A phenylalanine on a helix, flanked by a glutamate and a nearby lysine, marks this site on the replication factor-A carboxy-terminal domain protein of Medicago truncatula.

The target sequence is: MSIIMATVDQYVTDDGWWFLSCICHEQVVPDSPAYYCERCNKHVLMITPRFRITFHVTDNTGSATFLMHDSVAAEFFGIPCSKMLEFGENVGMSSYVPDELLNMVGKCYLFKVFSKVGAGCDGEKCYPISKINDDEELLGRFKRHNSVVIKLDTPSVSKYMSILEKLH

The starting binder is a 117-residue nanobody: QVQLQESGGGLVQPGGSLRLSCAASGSISSYSYVGWYRQAPGKQREPVAISGRLSTTYYAEPVKGRFTISRDNAQNKVYLQMNSLKPEDTAVYYCWLYRSGSFSESWGQGTQVTVSS

The predicted pose of the binder on its target:
């Protein structure tokens, strides 16, 4: 687990921002007249849209690709994927992207990320996000206490988490 | 859950204006999304205007430029200013709040808006 203060450079559009899932949480594929879940090895009728959002992030030392899974995105945006999709229904566009997602571009956040690399990132490591914090007071305190970029798998991560907890 | 009560509906001529108000029985500051849905006879309830987290605002395409949502956290109220009303805006309008921590919705009783000459 690593804490990184980074700026969202772009939303990576290749796989969209959501997918249809089985109750087991795996992506399903259309298989008319229903959907098929390869993990459950069966056709399913209960499908749920879930967030899956990939960001390219930068700081003063480099760049990385982060993956925001459904539970993190729902907590951060404050609404489940199914409700967010309702807001786009009246636009009539297959390329609908929520303003909540677009408004993250160009902004700086504190990310807590797993050190395990996620799949689907051609030529670049992709790290799942555990937490996002956008509190400007906390970001300012983090800058004042840490001028060194924290890399994944470093022993210093727990020190910065403790500092963040004490500042609140 | 807070209780919600809408007011400000009624009969209005096409081109007219109405201001809907939603009074909450408690604090709305903890709600990540606030908004208005509507349901016309024989149709499904649909979102009209939503004020979301991160200062986002959604409007249904038919109401863009005519309707404005606002909220007053100090008075625990949500408003919908409806201008240039059209007969197709005729519906029951519902106040809606969403709280992310409990994944719960709160709905008002609804207020009728009728746009007719």
């Amino acid at each position: 687990m690593s804490i990184i203060m980074a700026t969202v450079d772009q939303y990576v559009t290749d796989d969209g921002w959501w997918f249809l899932s089985c109750i087991c949480h795996e992506q399903v594929v259309p298989d008319s007249p229903a959907y098929y879940c390869e993990r459950c090895n069966k056709h399913v009728l209960m499908i749920t849209p879930r967030f899956r959002i990939t960001f390219h992030v930068t700081d003063n030392t480099g760049s990385a690709t982060f993956l925001m899974h459904d539970s993190v995105a729902a907590e951060f945006f404050g609404i489940p994927c199914s409700k967010m999709l309702e807001f786009g229904e009246n636009v009539g566009m297959s390329s609908y992207v929520p303003d909540e997602l677009l408004n993250m571009v160009g902004k700086c956040y504190l990310f807590k990320v797993f050190s395990k690399v996620g799949a689907g990132c051609d030529g670049e490591k992709c790290y799942p996000i555990s937490k996002i914090n956008d509190d400007e007071e906390l970001l300012g305190r983090f800058k004042r206490h840490n001028s060194v970029v924290i890399k994944l798998d470093t022993p210093s991560v727990s020190k910065y988490m403790s500092i963040l907890e004490k500042l609140h | 859950q807070v209780q919600l009560q809408e007011s400000g509906g009624g009969l209005v001529q096409p081109g007219g204006s109405l201001r809907l108000s939603c009074a909450a029985s408690g604090s709305i500051s903890s709600y990540s999304y606030v908004g208005w849905y509507r349901q016309a006879p024989g149709k499904q309830r649909e979102p009209v205007a939503i004020s979301g987290r991160l200062s986002t605002t959604y409007y249904a395409e038919p109401v863009k430029g005519r309707f404005t949502i606002s909220r007053d956290n100090a008075q625990n109220k949500v408003y919908l200013q409806m201008n240039s009303l059209k007969p197709e805006d005729t519906a029951v309008y519902y106040c809606w709040l969403y709280r992310s921590g409990s994944f719960s919705e709160s709905w008002g009783q609804g207020t009728q808006v009728t746009v007719s000459s």

Residues are numbered sequentially along each chain, not by an antibody scheme. Every structure and outcome here is a computed prediction, unconfirmed by experiment.

That phenylalanine is the target's Phe87, and the binder's Tyr33, Ile50, Tyr58 and Trp96 gather around it. The target also offers a largely nonpolar stretch from Phe76 to Pro80, running from helix into loop, and an acidic pair, Asp99 and Glu100. Each mutant alters the binder and is compared with the running best, initially the starting design.

Glu105→Gln, in CDR3, likely disfavors complex formation strongly. Glutamate forms a salt bridge with the target's Lys83, whereas the mutant cannot be placed on the target with confidence. Glutamine has nearly the same shape but is neutral, which suggests that the charge matters.

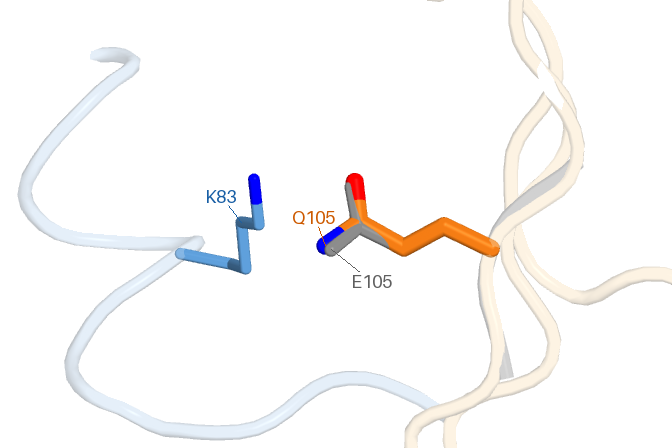
Glu105→Gln is overlaid on the earlier pose beside target Lys83, with the old side chain gray, the new one orange and the target residue blue. Here and below, any dashes link polar atoms that lie close in one sampled model; some don't hold up in repeat predictions, and the text doesn't count them.

The Thr56→Tyr mutant, altered in CDR2, is predicted to associate far less readily than the running best. Threonine rests against the target's Asp99 and Glu100 and hydrogen-bonds to the latter. With tyrosine no reliable binding arrangement emerges, perhaps because the ring is too large for this space.

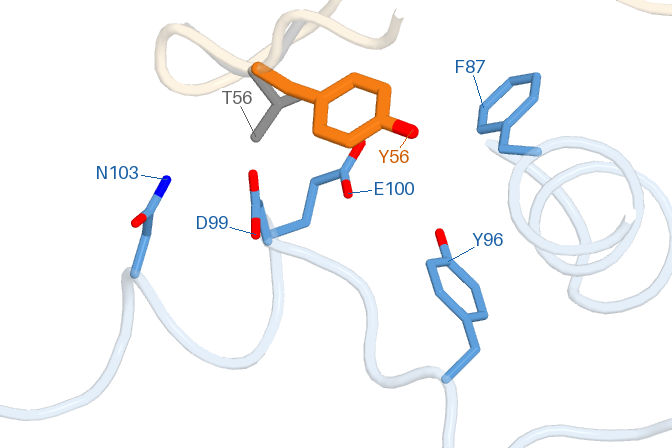
Thr56→Tyr is shown with target Phe87, Tyr96, Asp99, Glu100 and Asn103.

Thr56→Val gives a predicted grip tighter than that of the running best. Valine still lies against the target's Asp99 and Glu100, though without the hydrogen bond, and binder Pro47 gains a contact with target Asn90. Valine is essentially threonine with a methyl in place of the hydroxyl, so a compact, branched shape seems to count for more here than polarity. Val56 is carried forward.

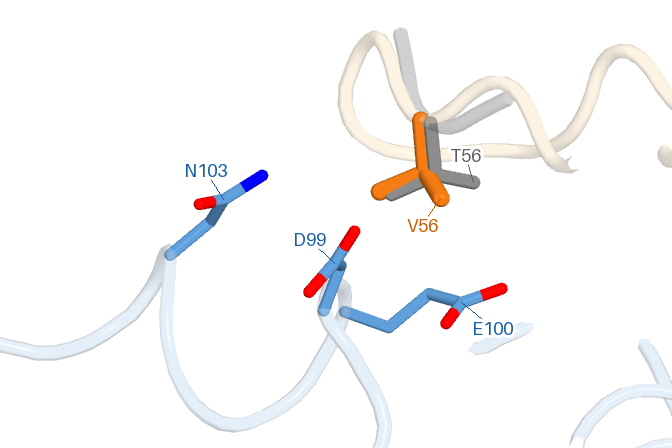
Thr56→Val is shown with target Asp99, Glu100 and Asn103.

In the Tyr58→Met mutant, also in CDR2, the modelled interaction is greatly weakened. Tyrosine touches the target's Phe87, Tyr96 and Glu100, and hydrogen-bonds to Tyr96, Glu100 and the backbone of Asp99. Flexible methionine offers neither a ring nor a side-chain hydrogen-bond donor, which may be why the mutant finds no dependable pose.

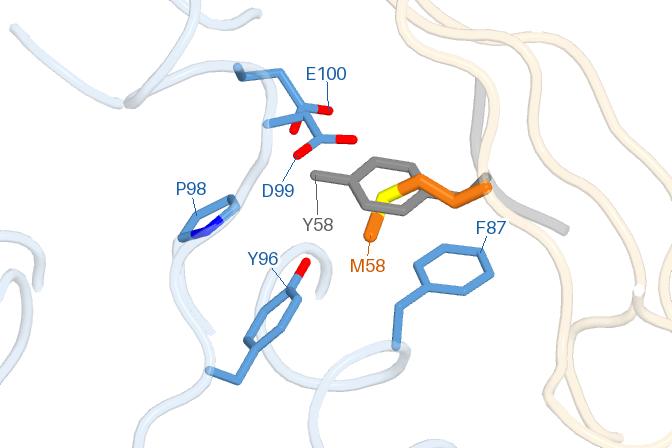
Tyr58→Met is shown among target Phe87, Tyr96, Asp99 and Glu100.

Once Glu105→Ser is made, the binder is expected to grip far more loosely than the running best does. The position that pairs with target Lys83 now holds a short, neutral side chain, and the binder's placement becomes uncertain. A hydroxyl is apparently no substitute for the carboxylate.

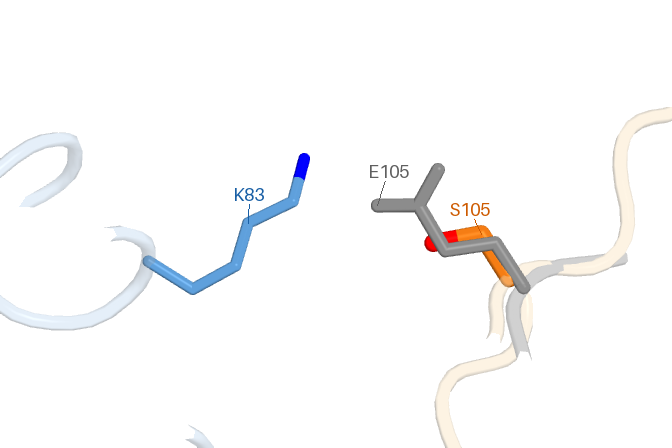
Glu105→Ser is overlaid on the earlier pose beside target Lys83.

After Ser32→Thr, Ile50→Trp and Tyr58→Trp together, the binder is predicted to hold on much more loosely. In the running best, Ser32 in CDR1 hydrogen-bonds to the backbone of target Gly78, while Ile50 and Tyr58 in CDR2 both meet target Phe87. The mutant has no trustworthy pose. Two tryptophans might crowd that phenylalanine, but no single change can be blamed.

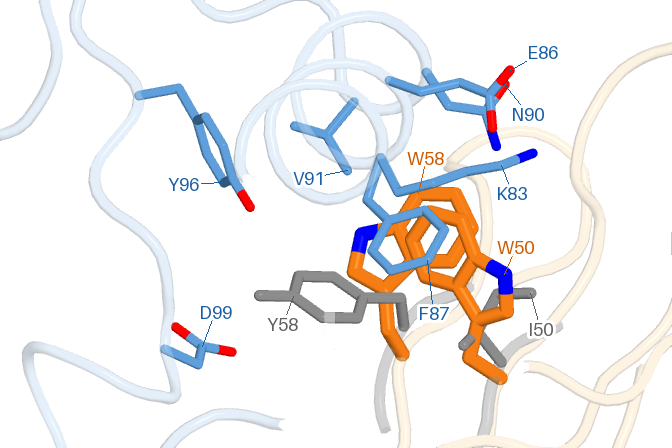
Ile50→Trp and Tyr58→Trp are overlaid on the earlier pose near target Lys83, Glu86, Phe87 and Tyr96.

Glu105→Arg likely disfavors complex formation by a wide margin. The salt bridge gives way to an unresolved pose, and arginine would plausibly repel target Lys83. Together with glutamine and serine, it points to a need for negative charge here.

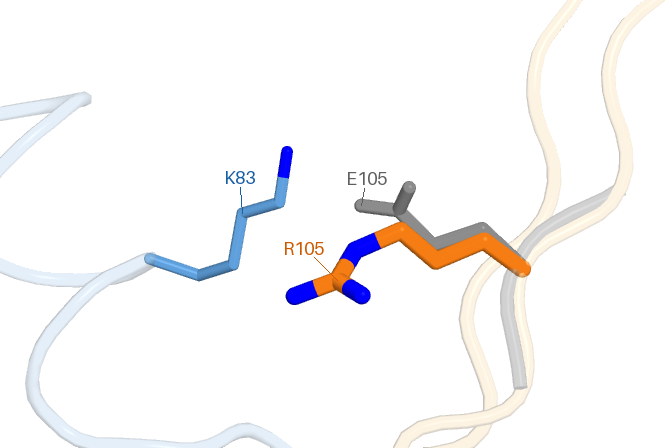
Glu105→Arg is overlaid on the earlier pose beside target Lys83.

The Arg53→Ile mutant, changed in CDR2, is expected to associate much less readily than the running best. Arginine hydrogen-bonds to the backbone of target Phe76, near the end of a helix, where carbonyl oxygens are often free to accept such bonds. Isoleucine's short, nonpolar side chain cannot donate one, a possible reason why no convincing complex appears.

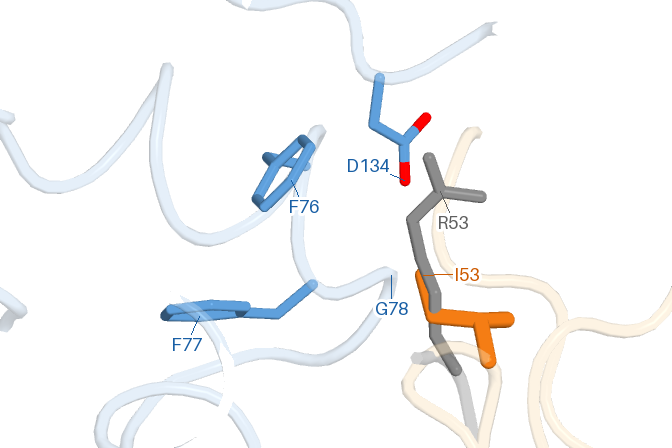
Arg53→Ile is overlaid on the earlier pose near target Phe76, Phe77, Gly78 and Asp134.

Leu54→Pro, next door, is indistinguishable from the running best in predicted binding. Leucine leans on the target's Phe77 and Glu100, while proline makes no lasting contact, and binder Pro47 also parts from target Asn90. These contacts appear dispensable, but with nothing gained, Leu54 stays.

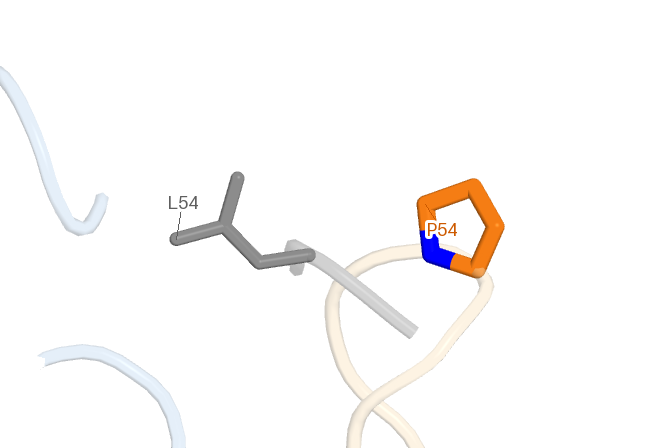
Leu54→Pro is shown with the old binder laid onto the new pose and no target residue near enough to draw.

In the Arg53→Gln mutant, the computed interaction is much weaker. Arginine's bond to the backbone of target Phe76 is again replaced by an uncertain pose. Glutamine can donate hydrogen bonds, so polarity alone seems insufficient. The position probably needs arginine's reach, its positive charge, or both.

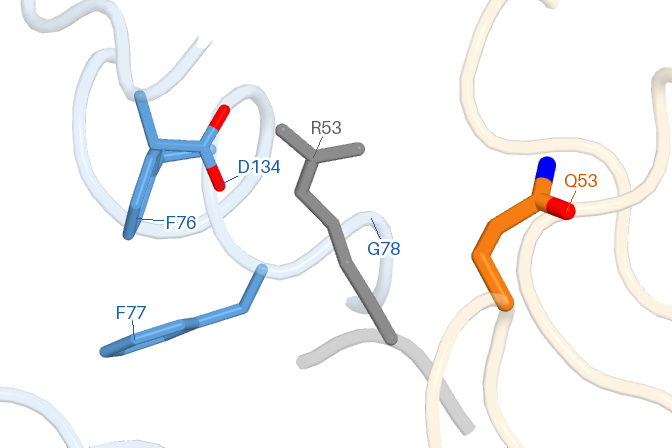
Arg53→Gln is overlaid on the earlier pose near target Phe76, Phe77, Gly78 and Asp134.

Once Tyr58→His is made, the binder is predicted to grip more tightly than the running best does. Histidine keeps the contacts with target Phe87 and Glu100, including the hydrogen bond to Glu100, but gives up those with Tyr96 and Asp99. Binder Pro47 and Leu54 also lose touch with target Asn90 and Glu100, respectively. A modestly sized ring that donates a hydrogen bond may supply what methionine lacks, though the contacts do not explain the gain over tyrosine. His58 joins Val56 in the running best.

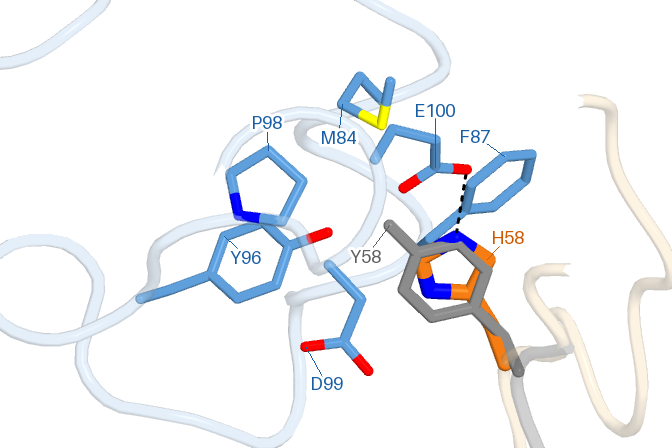
Tyr58→His is shown among target Met84, Phe87, Tyr96, Asp99 and Glu100.

After Ser32→Asp, the binder is expected to hold on about as tightly as before. Serine sits against target Gly78 and bonds to its backbone, whereas aspartate only grazes it. That hydrogen bond seems to contribute little, and the change is not kept.

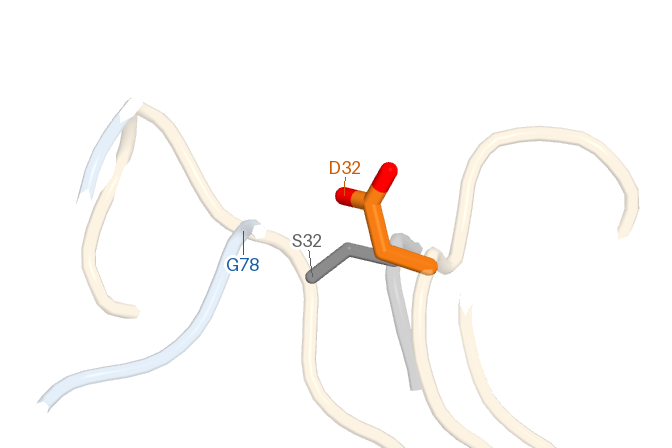
Ser32→Asp is shown beside target Gly78.

Ser32→Gly likely leaves complex formation about where it is. Glycine lets go of target Gly78, while binder Ser100 picks up a hydrogen bond to that residue's backbone. This could be compensation, but the aspartate result suggests that little is needed. Ser32 remains.

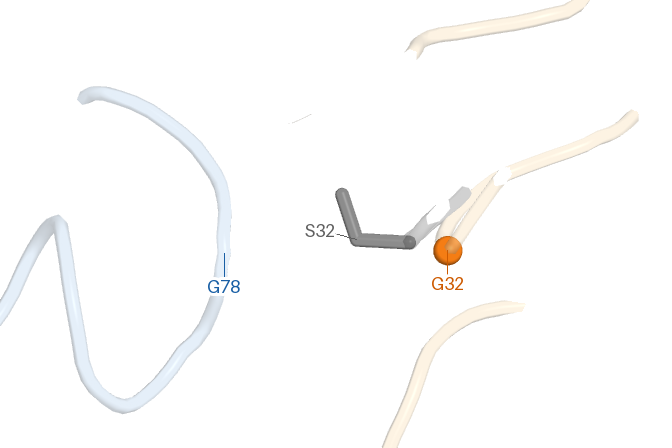
Ser32→Gly is shown beside target Gly78.

The mutant combining Tyr31→Gly in CDR1 with Tyr98→Phe and Arg99→Asp in CDR3 is predicted to associate more readily than the running best. Binder positions 31 and 99 have no persistent target contact before or after. Phe98 keeps tyrosine's contacts with target Ile79 and Pro80 and adds Gly78, and binder Phe103 now settles against target Ala74, Ile79 and Pro80. Meanwhile, binder Ser32 and Tyr33 lose their contacts with Gly78. Covering this nonpolar patch with phenyl rings may be the benefit, but the other two changes could reshape the loops, so the credit cannot be divided. All three are carried forward.

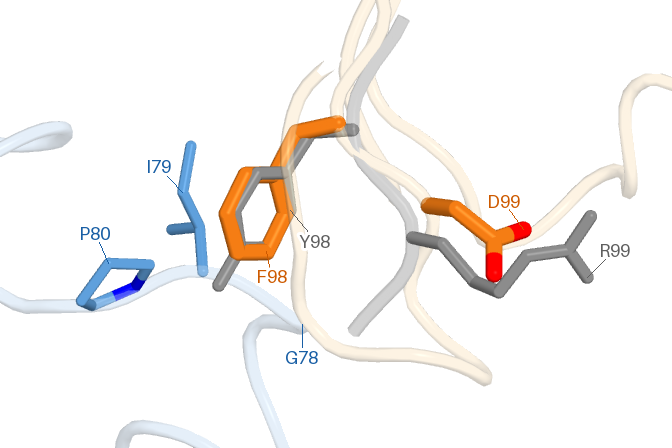
Tyr98→Phe and Arg99→Asp are shown with target Gly78, Ile79 and Pro80.

Ser30→Lys and Ser32→Asp in CDR1, made with Gly101→Lys in CDR3, give predicted binding much like that of the running best. None of these positions engages the target steadily in either design, which may explain why new charges are tolerated. Binder Phe103 gains a contact with target Gly78, but the changes are set aside.

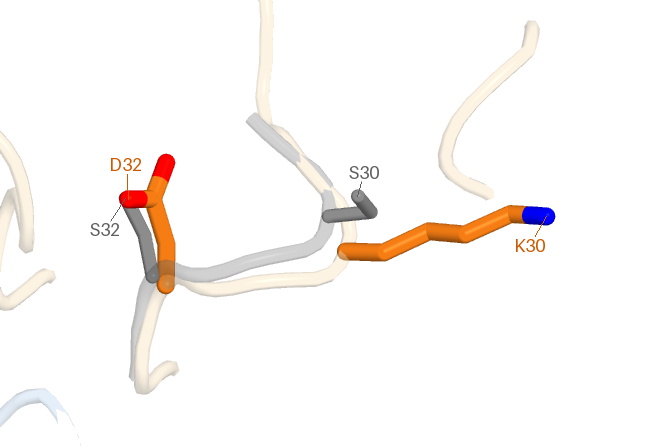
Ser30→Lys and Ser32→Asp are shown with no target residue close enough to draw.

With Gly101→Lys alone, the modelled interaction is preserved. Neither glycine nor lysine keeps in touch with the target, and a new contact between binder Ala60 and target Asn90 brings no evident benefit. Gly101 stays.

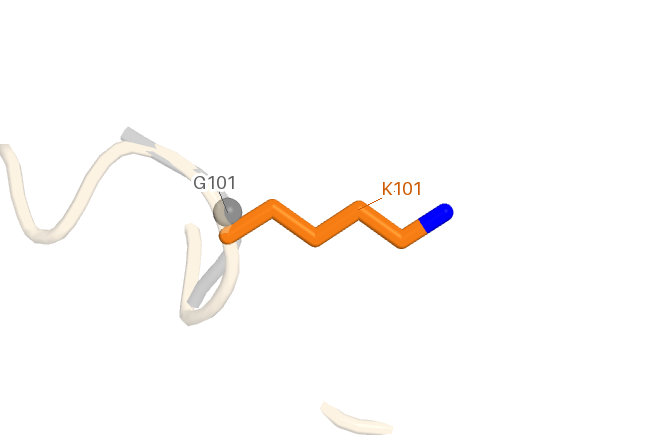
Gly101→Lys is shown with no target residue within drawing range.

Once Ser32→Asp is made by itself on this running best, the binder is expected to grip about as tightly as before. Serine has already left target Gly78 in this design, and aspartate finds no steady partner either. Binder Phe103 again extends to Gly78, and the running best is unchanged.

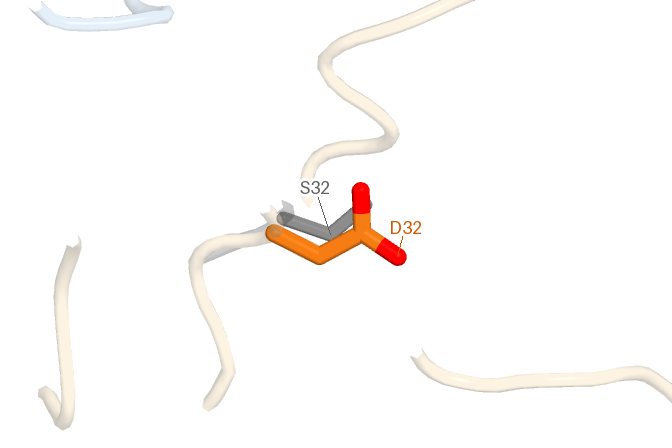
Ser32→Asp is shown with no target residue near enough to include.

The best design overall carries Tyr31→Gly, Thr56→Val, Tyr58→His, Tyr98→Phe and Arg99→Asp. It is predicted to bind far better than the starting design, and its interface is modelled with confidence.

Its sequence is: QVQLQESGGGLVQPGGSLRLSCAASGSISSGSYVGWYRQAPGKQREPVAISGRLSVTHYAEPVKGRFTISRDNAQNKVYLQMNSLKPEDTAVYYCWLFDSGSFSESWGQGTQVTVSS

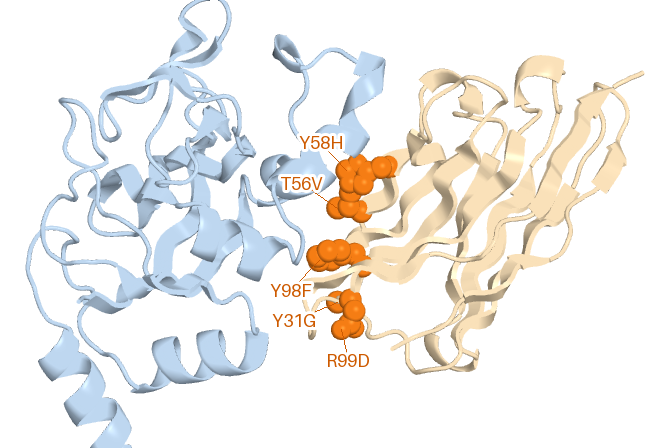
The final complex shows the target in pale blue and the binder in pale orange, with side chains that differ from the start as orange spheres.

The predictions favor a binder that covers the target's nonpolar surface and anchors itself with well-placed charged side chains. Binder position 105 calls for a negative charge facing target Lys83, and position 53 for an arginine, which in the final design reaches the backbone of target Glu75 and Phe76. Position 56 does best with compact valine against target Asp99 and Glu100. Position 58 favors a hydrogen-bonding ring between target Phe87 and Glu100, with histidine ahead of tyrosine. Phenylalanines at binder positions 98 and 103 appear to suit target Ile79 and Pro80, although that evidence comes from a combined mutant.

The binder's Tyr33, Ile50 and Trp96 also surround target Phe87, and its Tyr33 and Tyr37 hydrogen-bond to target Glu100 and Glu86, respectively, but none of these is tested alone. Binder positions 30, 32, 54 and 101 tolerate the changes tried. The predictions argue against neutralizing or reversing the charge at 105, placing a shorter, neutral side chain at 53, putting a bulky ring at 56, trading the ring at 58 for a flexible nonpolar chain and, less certainly, installing tryptophans at both 50 and 58.